Redesigning a nanobody against YlqC, one variant at a time

The target is YlqC, a KH domain RNA binding protein from Cyanophyceae. All structures and outcomes here are model predictions, so experiments might show different effects on binding.

Target sequence: MKSATPDYAGLIRFLVQPFLETPDALRVDCEVLANGSRIWIRMAFEGTDKGRVFGRGGRNVQAIRSAIEGVAASVGQTVSLDIYGSGQNRDNDEDRPPRTTRSSPRPDAPKRPTKN

Starting nanobody: QVQLQESGGGLVQAGGSLRLSCAASGHTFGDYGMGWFRQAPGKEREFVGAINVFGDRTSYADSVKDRFTISRDNAKNTVYLEMNNLKPEDTAVYYCAAQRSTTYSYDDPEDYDYWGQGTQVTVSS

Co-folded model of the target and the binder:
Amino acid sequence: MKSATPDYAGLIRFLVQPFLETPDALRVDCEVLANGSRIWIRMAFEGTDKGRVFGRGGRNVQAIRSAIEGVAASVGQTVSLDIYGSGQNRDNDEDRPPRTTRSSPRPDAPKRPTKN
Amino acid sequence: QVQLQESGGGLVQAGGSLRLSCAASGHTFGDYGMGWFRQAPGKEREFVGAINVFGDRTSYADSVKDRFTISRDNAKNTVYLEMNNLKPEDTAVYYCAAQRSTTYSYDDPEDYDYWGQGTQVTVSS
């Protein structure tokens, strides 16, 4: 039932590991939702790597999102990428479904009012 | 490489409880989603339940839902299956299995890369 589903975990590891000083701490989880059309991806890494993964203004993480969204679109899927444990909730004892909003951090996308 | 060893099986009366453990060695356990499967004589291997890499999402076969609970302790490299209100139908060899986090199913044995040797659970009436 997954002959057409991309290896999103592998793609995330490929794109993210170059930014990490502690690559062995990278964890990636993928969950298939909504009859297979929606993929929820969460990743976790050492907190000291957060600045490198996000990049200035969030440029790196936004580029990563755009890449996986492009791959998903090519096979008719949608994806969301969240940083596990980034919000006010801490550990895995708060088992909540994916929220309509991403975990607490807003993307640092360069969407300044200088608009386009 | 992950090496998996189940323990905790045995004989129990219907209505009773058992807790199975699956100890992992050889690799970082935290990179894997974990599943439990079972096989009764003359039947195909059957999905029991699974727990994700982070331990915050679980899935269960309908036949065991609300009776079985999966948990994991990444510091001890161990996954657990707590089985309550056991029925004779639960008699089987129980296997733990490990898969790299993927976007695929958690209930298909072919998606699991490493398997334990199994532990027998026998539920008498």
């Amino acid at each position: 039932m997954k002959s057409a589903t991309p290896d999103y975990a592998g793609l995330i590891r490929f794109l993210v590991q170059p930014f990490l000083e502690t690559p062995d701490a990278l964890r990636v989880d993928c969950e298939v939702l909504a009859n297979g059309s929606r993929i929820w991806i969460r990743m976790a890494f050492e907190g000291t790597d957060k600045g490198r993964v996000f990049g200035r203004g969030g440029r790196n993480v936004q580029a990563i999102r755009s890449a996986i969204e492009g791959v998903a679109a090519s096979v008719g899927q949608t994806v969301s990428l969240d940083i596990y444990g980034s919000g006010q909730n801490r550990d895995n004892d708060e088992d909540r479904p994916p929220r309509t909003t991403r975990s607490s951090p807003r993307p640092d996308a360069p969407k300044r009012p200088t608009k386009n | 490489q992950v090496q998996l060893q189940e323990s905790g099986g045995g004989l129990v009366q219907a209505g009773g409880s058992l807790r199975l453990s699956c100890a992992a060695s050889g690799h970082t356990f935290g990179d894997y989603g974990m599943g439990w499967f079972r096989q009764a004589p003359g039947k195909e291997r059957e999905f029991v339940g699974a727990i994700n890499v982070f331990g915050d999402r679980t899935s269960y076969a309908d036949s065991v839902k609300d009776r079985f609970t999966i948990s994991r302790d990444n510091a001890k490299n161990t996954v657990y299956l707590e089985m309550n209100n056991l029925k004779p139908e639960d008699t089987a060899v129980y296997y733990c299995a490990a898969q790299r986090s993927t976007t695929y199913s958690y209930d298909d044995p072919e998606d699991y890369d490493y398997w334990g040797q199994g532990t027998q659970v026998t539920v008498s009436s």

Residues are numbered sequentially along each chain, without an antibody scheme, and belong to the nanobody unless marked as the target's.

The starting design sits against the target's strands. In CDR1, Asp31 forms a salt bridge with target Arg27. In CDR2, Phe54 lies across target Arg27, Asp29, Arg42, Met43, Ala44 and Tyr84, while Asp56 and Arg57 pair with target Arg42 and Glu31, respectively. CDR3 reaches target Val28, Cys30 and the N-terminal segment. Each variant is built from and compared with the best design so far, called the reference.

1. What follows from changing Asp31 to Val, Tyr104 to Phe and Asp107 to Asn? Asp31 pairs with target Arg27, Tyr104 touches target Lys2 and Thr5, and Asp107 has no steady partner. The variant comes out ahead in the prediction and becomes the reference. Val31 rests on target Ala25, and Phe104 on target Thr5, Cys30 and Val32. Nonpolar packing may outweigh the lost salt bridge, though no substitution can be credited alone.

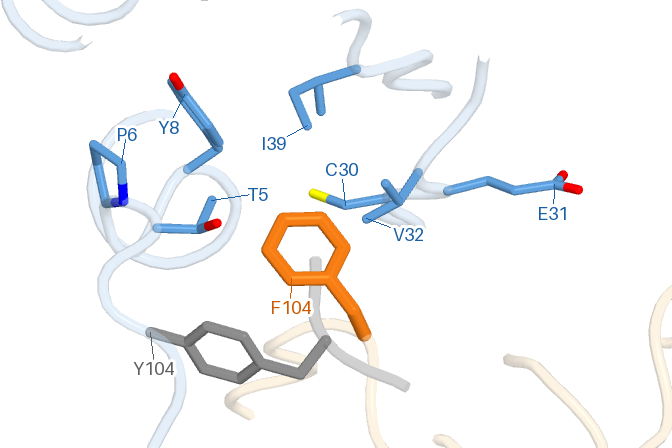
Tyr104 to Phe near target Thr5, Cys30 and Val32, with the old side chain gray, the new one orange and target residues blue. Throughout, dashed lines are the polar contacts of just the one model drawn; the discussion ignores those that don't recur across predictions.

2. How do His27 to Arg, Phe54 to Tyr and Arg100 to Asp fare together? His27 has no steady contact, Phe54 spans the target's strands, and Arg100 touches target Arg13. This variant underperforms badly in silico. The model cannot place it reliably, so no contacts explain the loss.

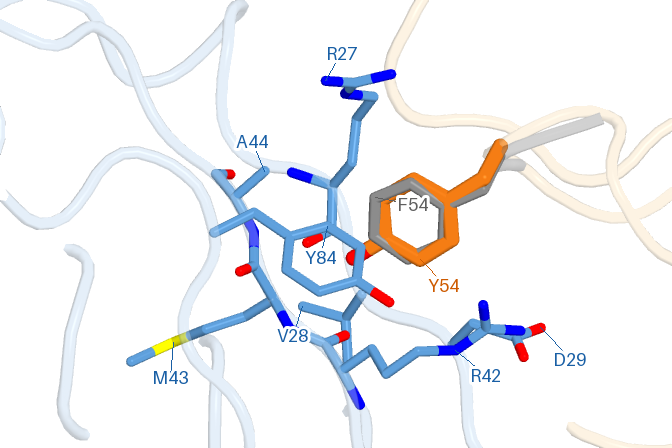
Phe54 to Tyr, laid onto the earlier pose, near target Arg27, Asp29 and Arg42.

3. What does Phe54 to Leu do alone, where the ring covers both target strands? It comes out far behind in the prediction. The pose shifts, and Leu54 keeps target Arg27, Asp29 and Arg42 but loses target Met43, Ala44 and Tyr84. Leucine is also hydrophobic, so the ring's breadth and flatness probably matter.

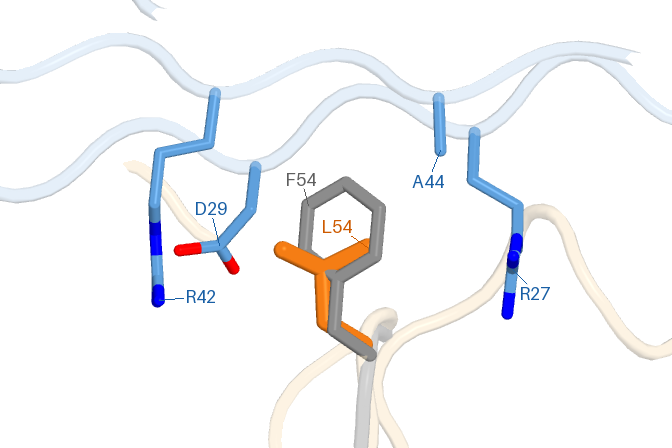
Phe54 to Leu near target Arg27, Asp29, Arg42 and Ala44, with the old binder laid onto the new pose.

4. What about Arg57 to Trp, Phe104 to Met and Glu110 to His? Arg57 bridges to target Asp29 and Glu31, Phe104 touches target Thr5, Cys30 and Val32, and Glu110 has no steady partner. The variant underperforms in silico. In a shifted pose, Trp57 only grazes target Glu31 and Met104 keeps just target Thr5. Lost charge pairing and reduced packing could both contribute.

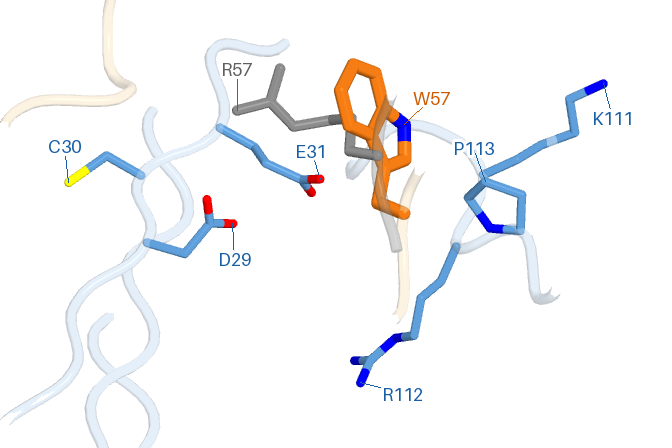
Arg57 to Trp near target Asp29, Cys30 and Glu31.

5. Where do Gly30 to Gln, Thr102 to Ser and Phe104 to Tyr lead? Gly30 brushes target Arg27, Thr102 brushes target Ala9, Arg13, Val28 and Cys30, and Phe104 lies against target Thr5, Cys30 and Val32. The combination outperforms the reference in silico and replaces it. Ser102 hydrogen bonds backbone to backbone with target Cys30, the restored Tyr104 bonds to the backbone of target Pro6, and Gln30 remains peripheral. The smaller serine may let CDR3 approach the strand more closely.

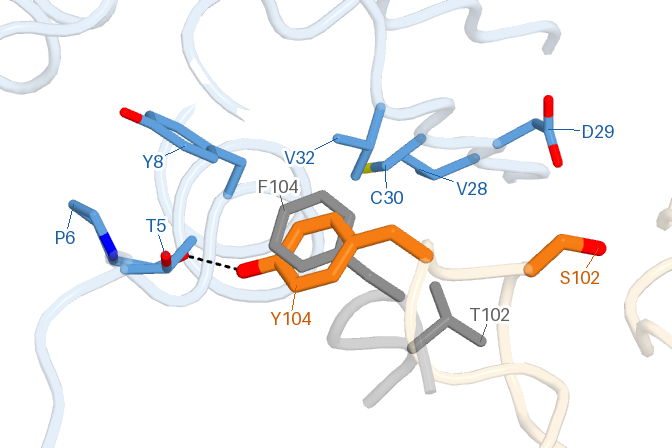
Phe104 to Tyr and Thr102 to Ser near target Pro6, Asp29, Cys30 and Val32.

6. What happens with Thr28 to Tyr, Phe54 to Glu and Arg100 to Leu? Thr28 grazes target Asp24, Phe54 covers the strands, and Arg100 bonds to the backbone of target Leu26. The prediction puts this variant far behind, without a dependable pose. Replacing the ring with an acid near target Asp29 is one plausible cause.

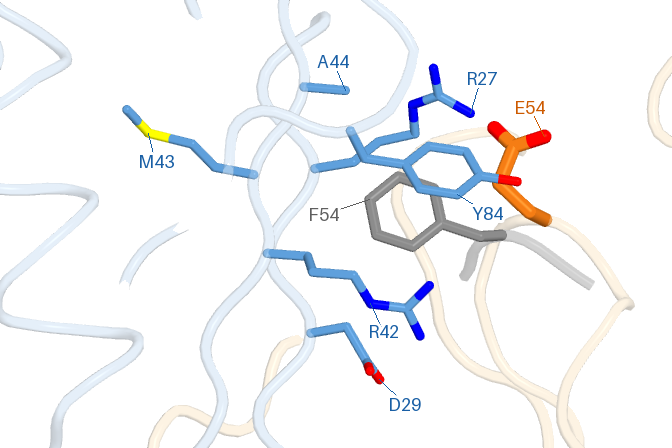
Phe54 to Glu, laid onto the earlier pose, near target Arg27, Asp29 and Arg42.

7. How does Asp56 to Tyr fare, where the aspartate forms a salt bridge with target Arg42? It underperforms by a wide margin in silico. Tyr56 still hydrogen bonds to and rests against that arginine, but Ser102 loses its backbone bond to target Cys30. A neutral hydrogen bond seems a poor replacement for the charge pair.

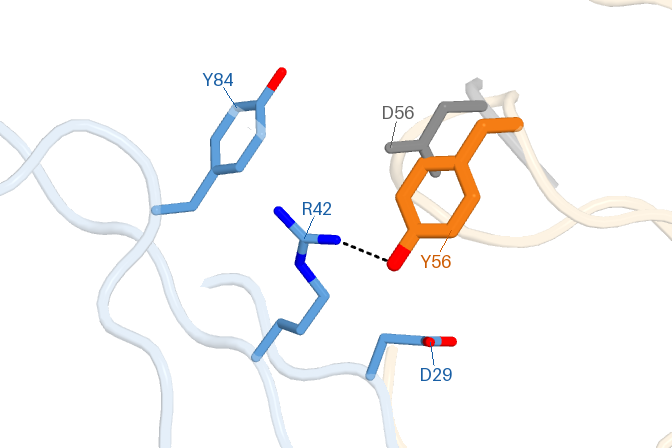
Asp56 to Tyr near target Asp29, Arg42 and Tyr84.

8. What comes of Asn52 to Tyr, Val53 to Gly and Ser101 to Ala? The old residues touch target Asp29, Arg27 and Arg13, respectively, the serine through a hydrogen bond. The variant comes out far behind in the prediction. Its placement is too uncertain to show which substitution is responsible.

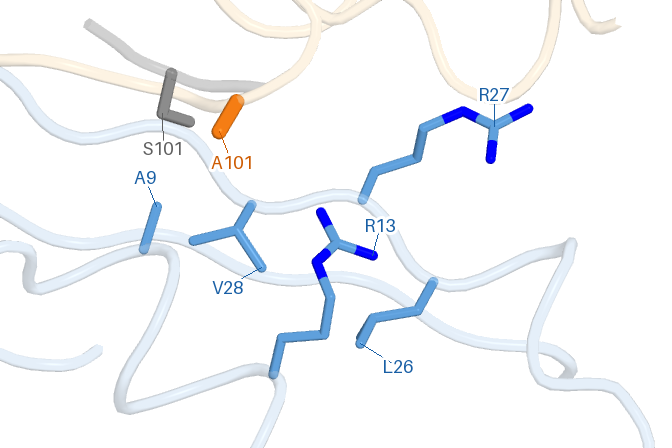
Ser101 to Ala near target Arg13, Leu26 and Val28.

9. What if the only change is Ser101 to Trp, replacing the hydroxyl that bonds to target Arg13? The variant comes out about level in the prediction, and the reference stays. Trp101 lies against target Arg13, Leu26 and Val28, while the pose shifts and Ser102 loses its backbone bond. Added packing may roughly offset the lost hydrogen bonds.

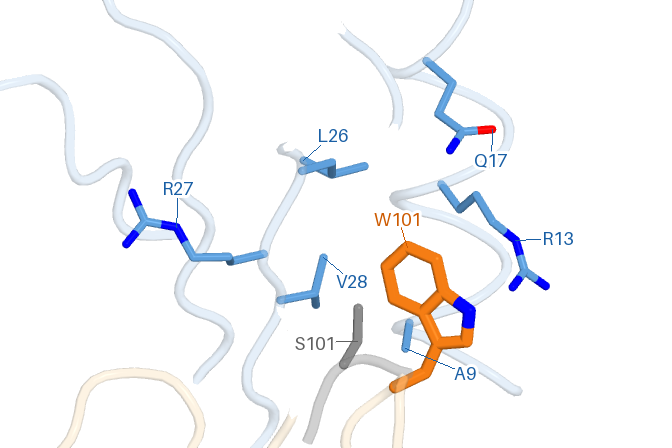
Ser101 to Trp near target Arg13, Leu26 and Val28.

10. What is the effect of Val31 to Asp, restoring the starting residue where valine touches target Ala25 and Arg27? In silico, it underperforms heavily. The salt bridge with target Arg27 returns, but the pose shifts, separating Arg57 from target Asp29 and breaking the Ser102 backbone bond. This lone substitution suggests that valine's packing supports the wider interface better than the charge pair does.

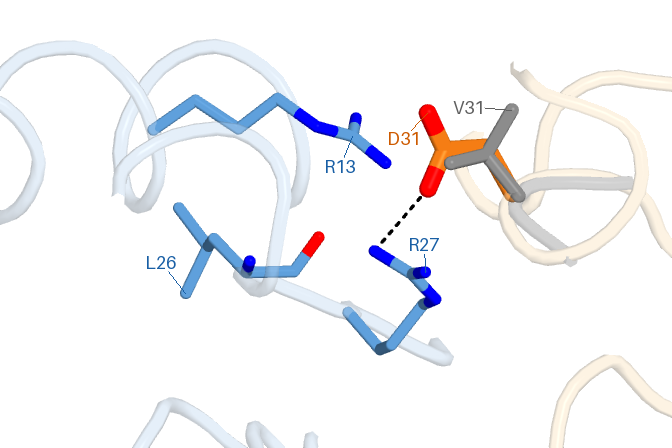
Val31 to Asp near target Leu26 and Arg27, with the old binder laid onto the new pose.

11. How do His27 to Phe, Val31 to Ala and Val53 to Phe play out? His27 brushes target Asp24, both valines touch target Arg27, and Val31 also reaches target Ala25. The variant lands far behind in the prediction. Phe27 finds no steady partner and Ala31 loses target Ala25. Phe53 spreads over target Arg27, Val28 and Asp29, but in the shifted pose Phe54 loses target Arg27 and Met43, perhaps crowded by its new neighbor.

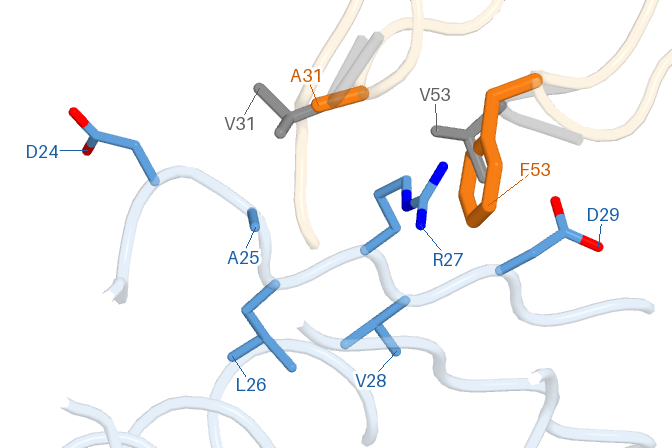
Val53 to Phe and Val31 to Ala near target Ala25, Arg27, Val28 and Asp29.

12. What results from Gly26 to Ala, Phe54 to Val and Tyr104 to Arg? Gly26 has no steady partner, Phe54 spans the strands, and Tyr104 contacts target Thr5, Pro6 and Val32. The variant underperforms severely in silico, and no trustworthy pose emerges. Losing either aromatic ring could be responsible.

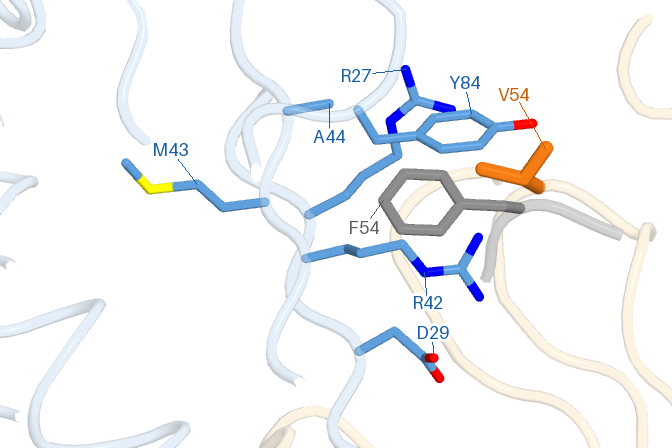
Phe54 to Val, laid onto the earlier pose, near target Arg27, Arg42 and Ala44.

13. And Thr28 to Phe, Phe54 to Ile and Ser102 to Gly? Thr28 skims target Asp24, Phe54 covers the strands, and Ser102 meets target Asp29 and Cys30. This combination comes out far behind in the prediction, with its position unresolved. Isoleucine may share leucine's shortcoming, although its effect is not isolated.

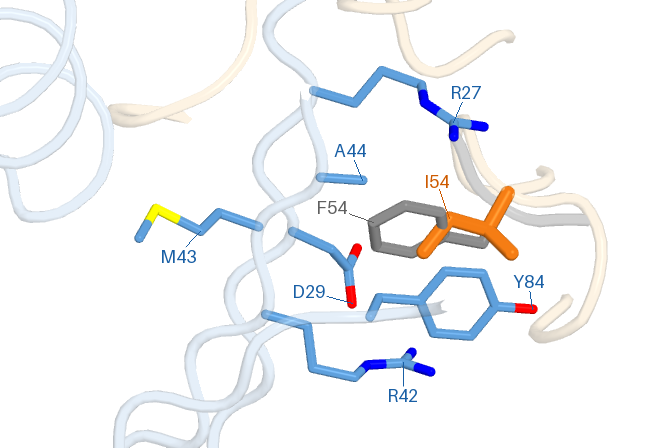
Phe54 to Ile, laid onto the earlier pose, near target Arg27, Arg42 and Ala44.

14. What do Thr28 to Leu, Asp56 to Gln and Arg57 to Leu bring? Thr28 skims target Asp24, Asp56 pairs with target Arg42, and Arg57 with target Asp29 and Glu31. The variant greatly underperforms in silico. Leu28 rests on target Asp24 and Leu57 on target Glu31, while Gln56 only brushes target Arg42 and Tyr84. These neutral contacts probably cannot replace the CDR2 salt bridges.

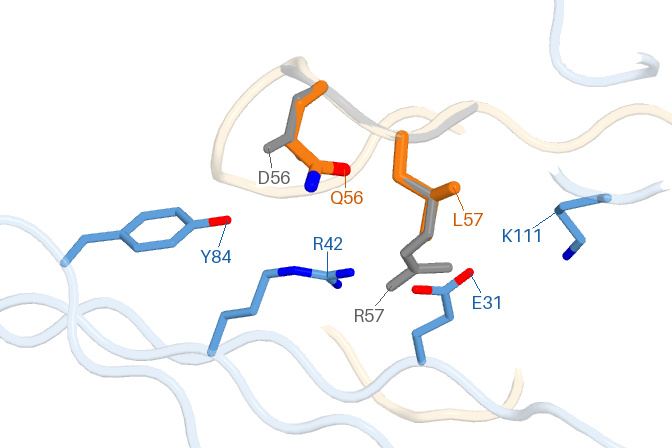
Arg57 to Leu and Asp56 to Gln near target Glu31, Arg42 and Tyr84, with the old binder laid onto the new pose.

15. What happens with Ser105 to Gly, at a CDR3 position without steady target contact? The variant comes out ahead in the prediction and becomes the reference. Gly105 has no steady partner either, but Ser102 now hydrogen bonds to target Asp29 and Arg100 rests on target Arg13. The benefit appears indirect, perhaps because glycine's backbone freedom lets the loop settle.

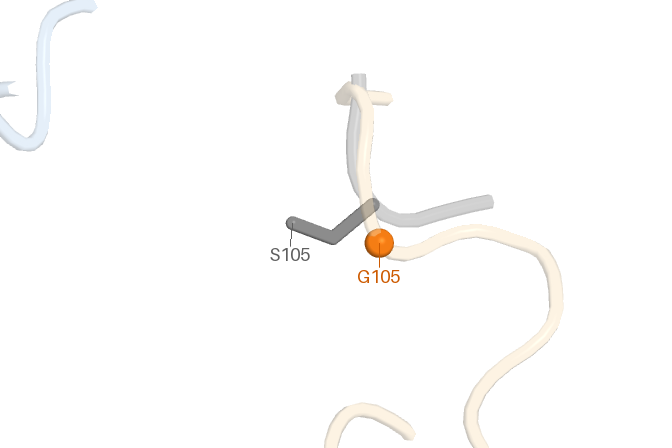
Ser105 to Gly, with no target residue close enough to be drawn.

16. How do Gln30 to Phe, Phe54 to Trp and Thr103 to Leu compare? Gln30 touches target Arg27, Phe54 lies across the strands, and Thr103 grazes target Ala9 and Cys30. The prediction leaves the variant far behind. Phe30 bonds through its backbone to target Arg27, Trp54 adds target Tyr84 and a hydrogen bond to target Asp29, and Leu103 meets target Cys30 and Glu31. Yet the pose shifts and Arg57 loses its bridge to target Asp29, so the added bulk may displace useful contacts.

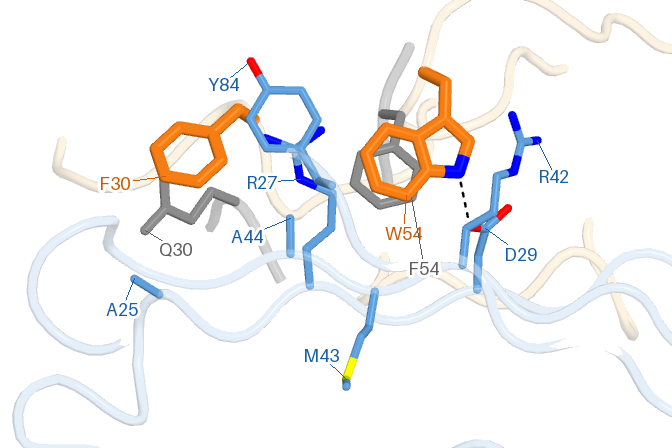
Phe54 to Trp and Gln30 to Phe near target Arg27, Asp29, Arg42 and Tyr84.

17. What follows from Phe54 to Met, Ser101 to Phe and Tyr104 to Phe? Phe54 covers the strands, Ser101 contacts target Arg13 and Val28, and Tyr104 touches target Val32. The variant underperforms sharply in silico and cannot be placed reliably. Since earlier variants tolerate a ring at 101 and phenylalanine at 104, Met54 is the likeliest cause.

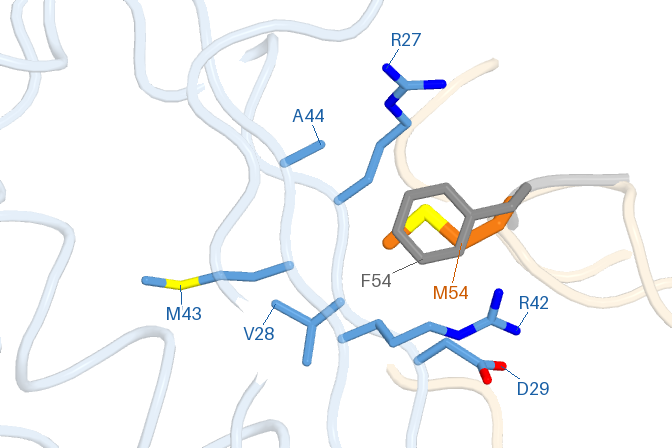
Phe54 to Met, laid onto the earlier pose, near target Arg27, Arg42 and Ala44.

The best design is variant 15, which carries Gly30 to Gln, Asp31 to Val, Thr102 to Ser, Ser105 to Gly and Asp107 to Asn. It comes out far ahead of the start in the prediction, with a confidently modelled interface.

Final nanobody: QVQLQESGGGLVQAGGSLRLSCAASGHTFQVYGMGWFRQAPGKEREFVGAINVFGDRTSYADSVKDRFTISRDNAKNTVYLEMNNLKPEDTAVYYCAAQRSSTYGYNDPEDYDYWGQGTQVTVSS

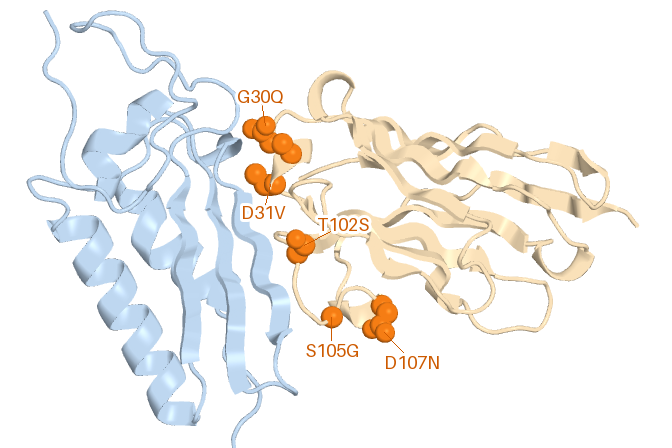
The whole final complex, with the target pale blue, the binder pale orange and side chains that differ from the start as orange spheres.

Against this target, the predictions favor phenylalanine at 54, lying across target Arg27, Asp29 and Arg42 to Ala44. Every variant replacing it falls far behind, although only leucine is tested alone. They also favor complementary charges nearby: Asp56 for target Arg42, and Arg57 for target Asp29 and Glu31. At 31, they prefer compact, nonpolar valine against target Ala25 and Arg27.

In CDR3, the favored arrangement has a small Ser102 pairing its backbone with target Val28 and Cys30, an aromatic residue at 104 against target Val32, and glycine at 105. Position 101 accepts serine or tryptophan. The predictions argue against removing the Phe54 ring, neutralizing the CDR2 charges, returning aspartate to 31, or adding bulk that gains local contacts while pulling the loops off the target's strand.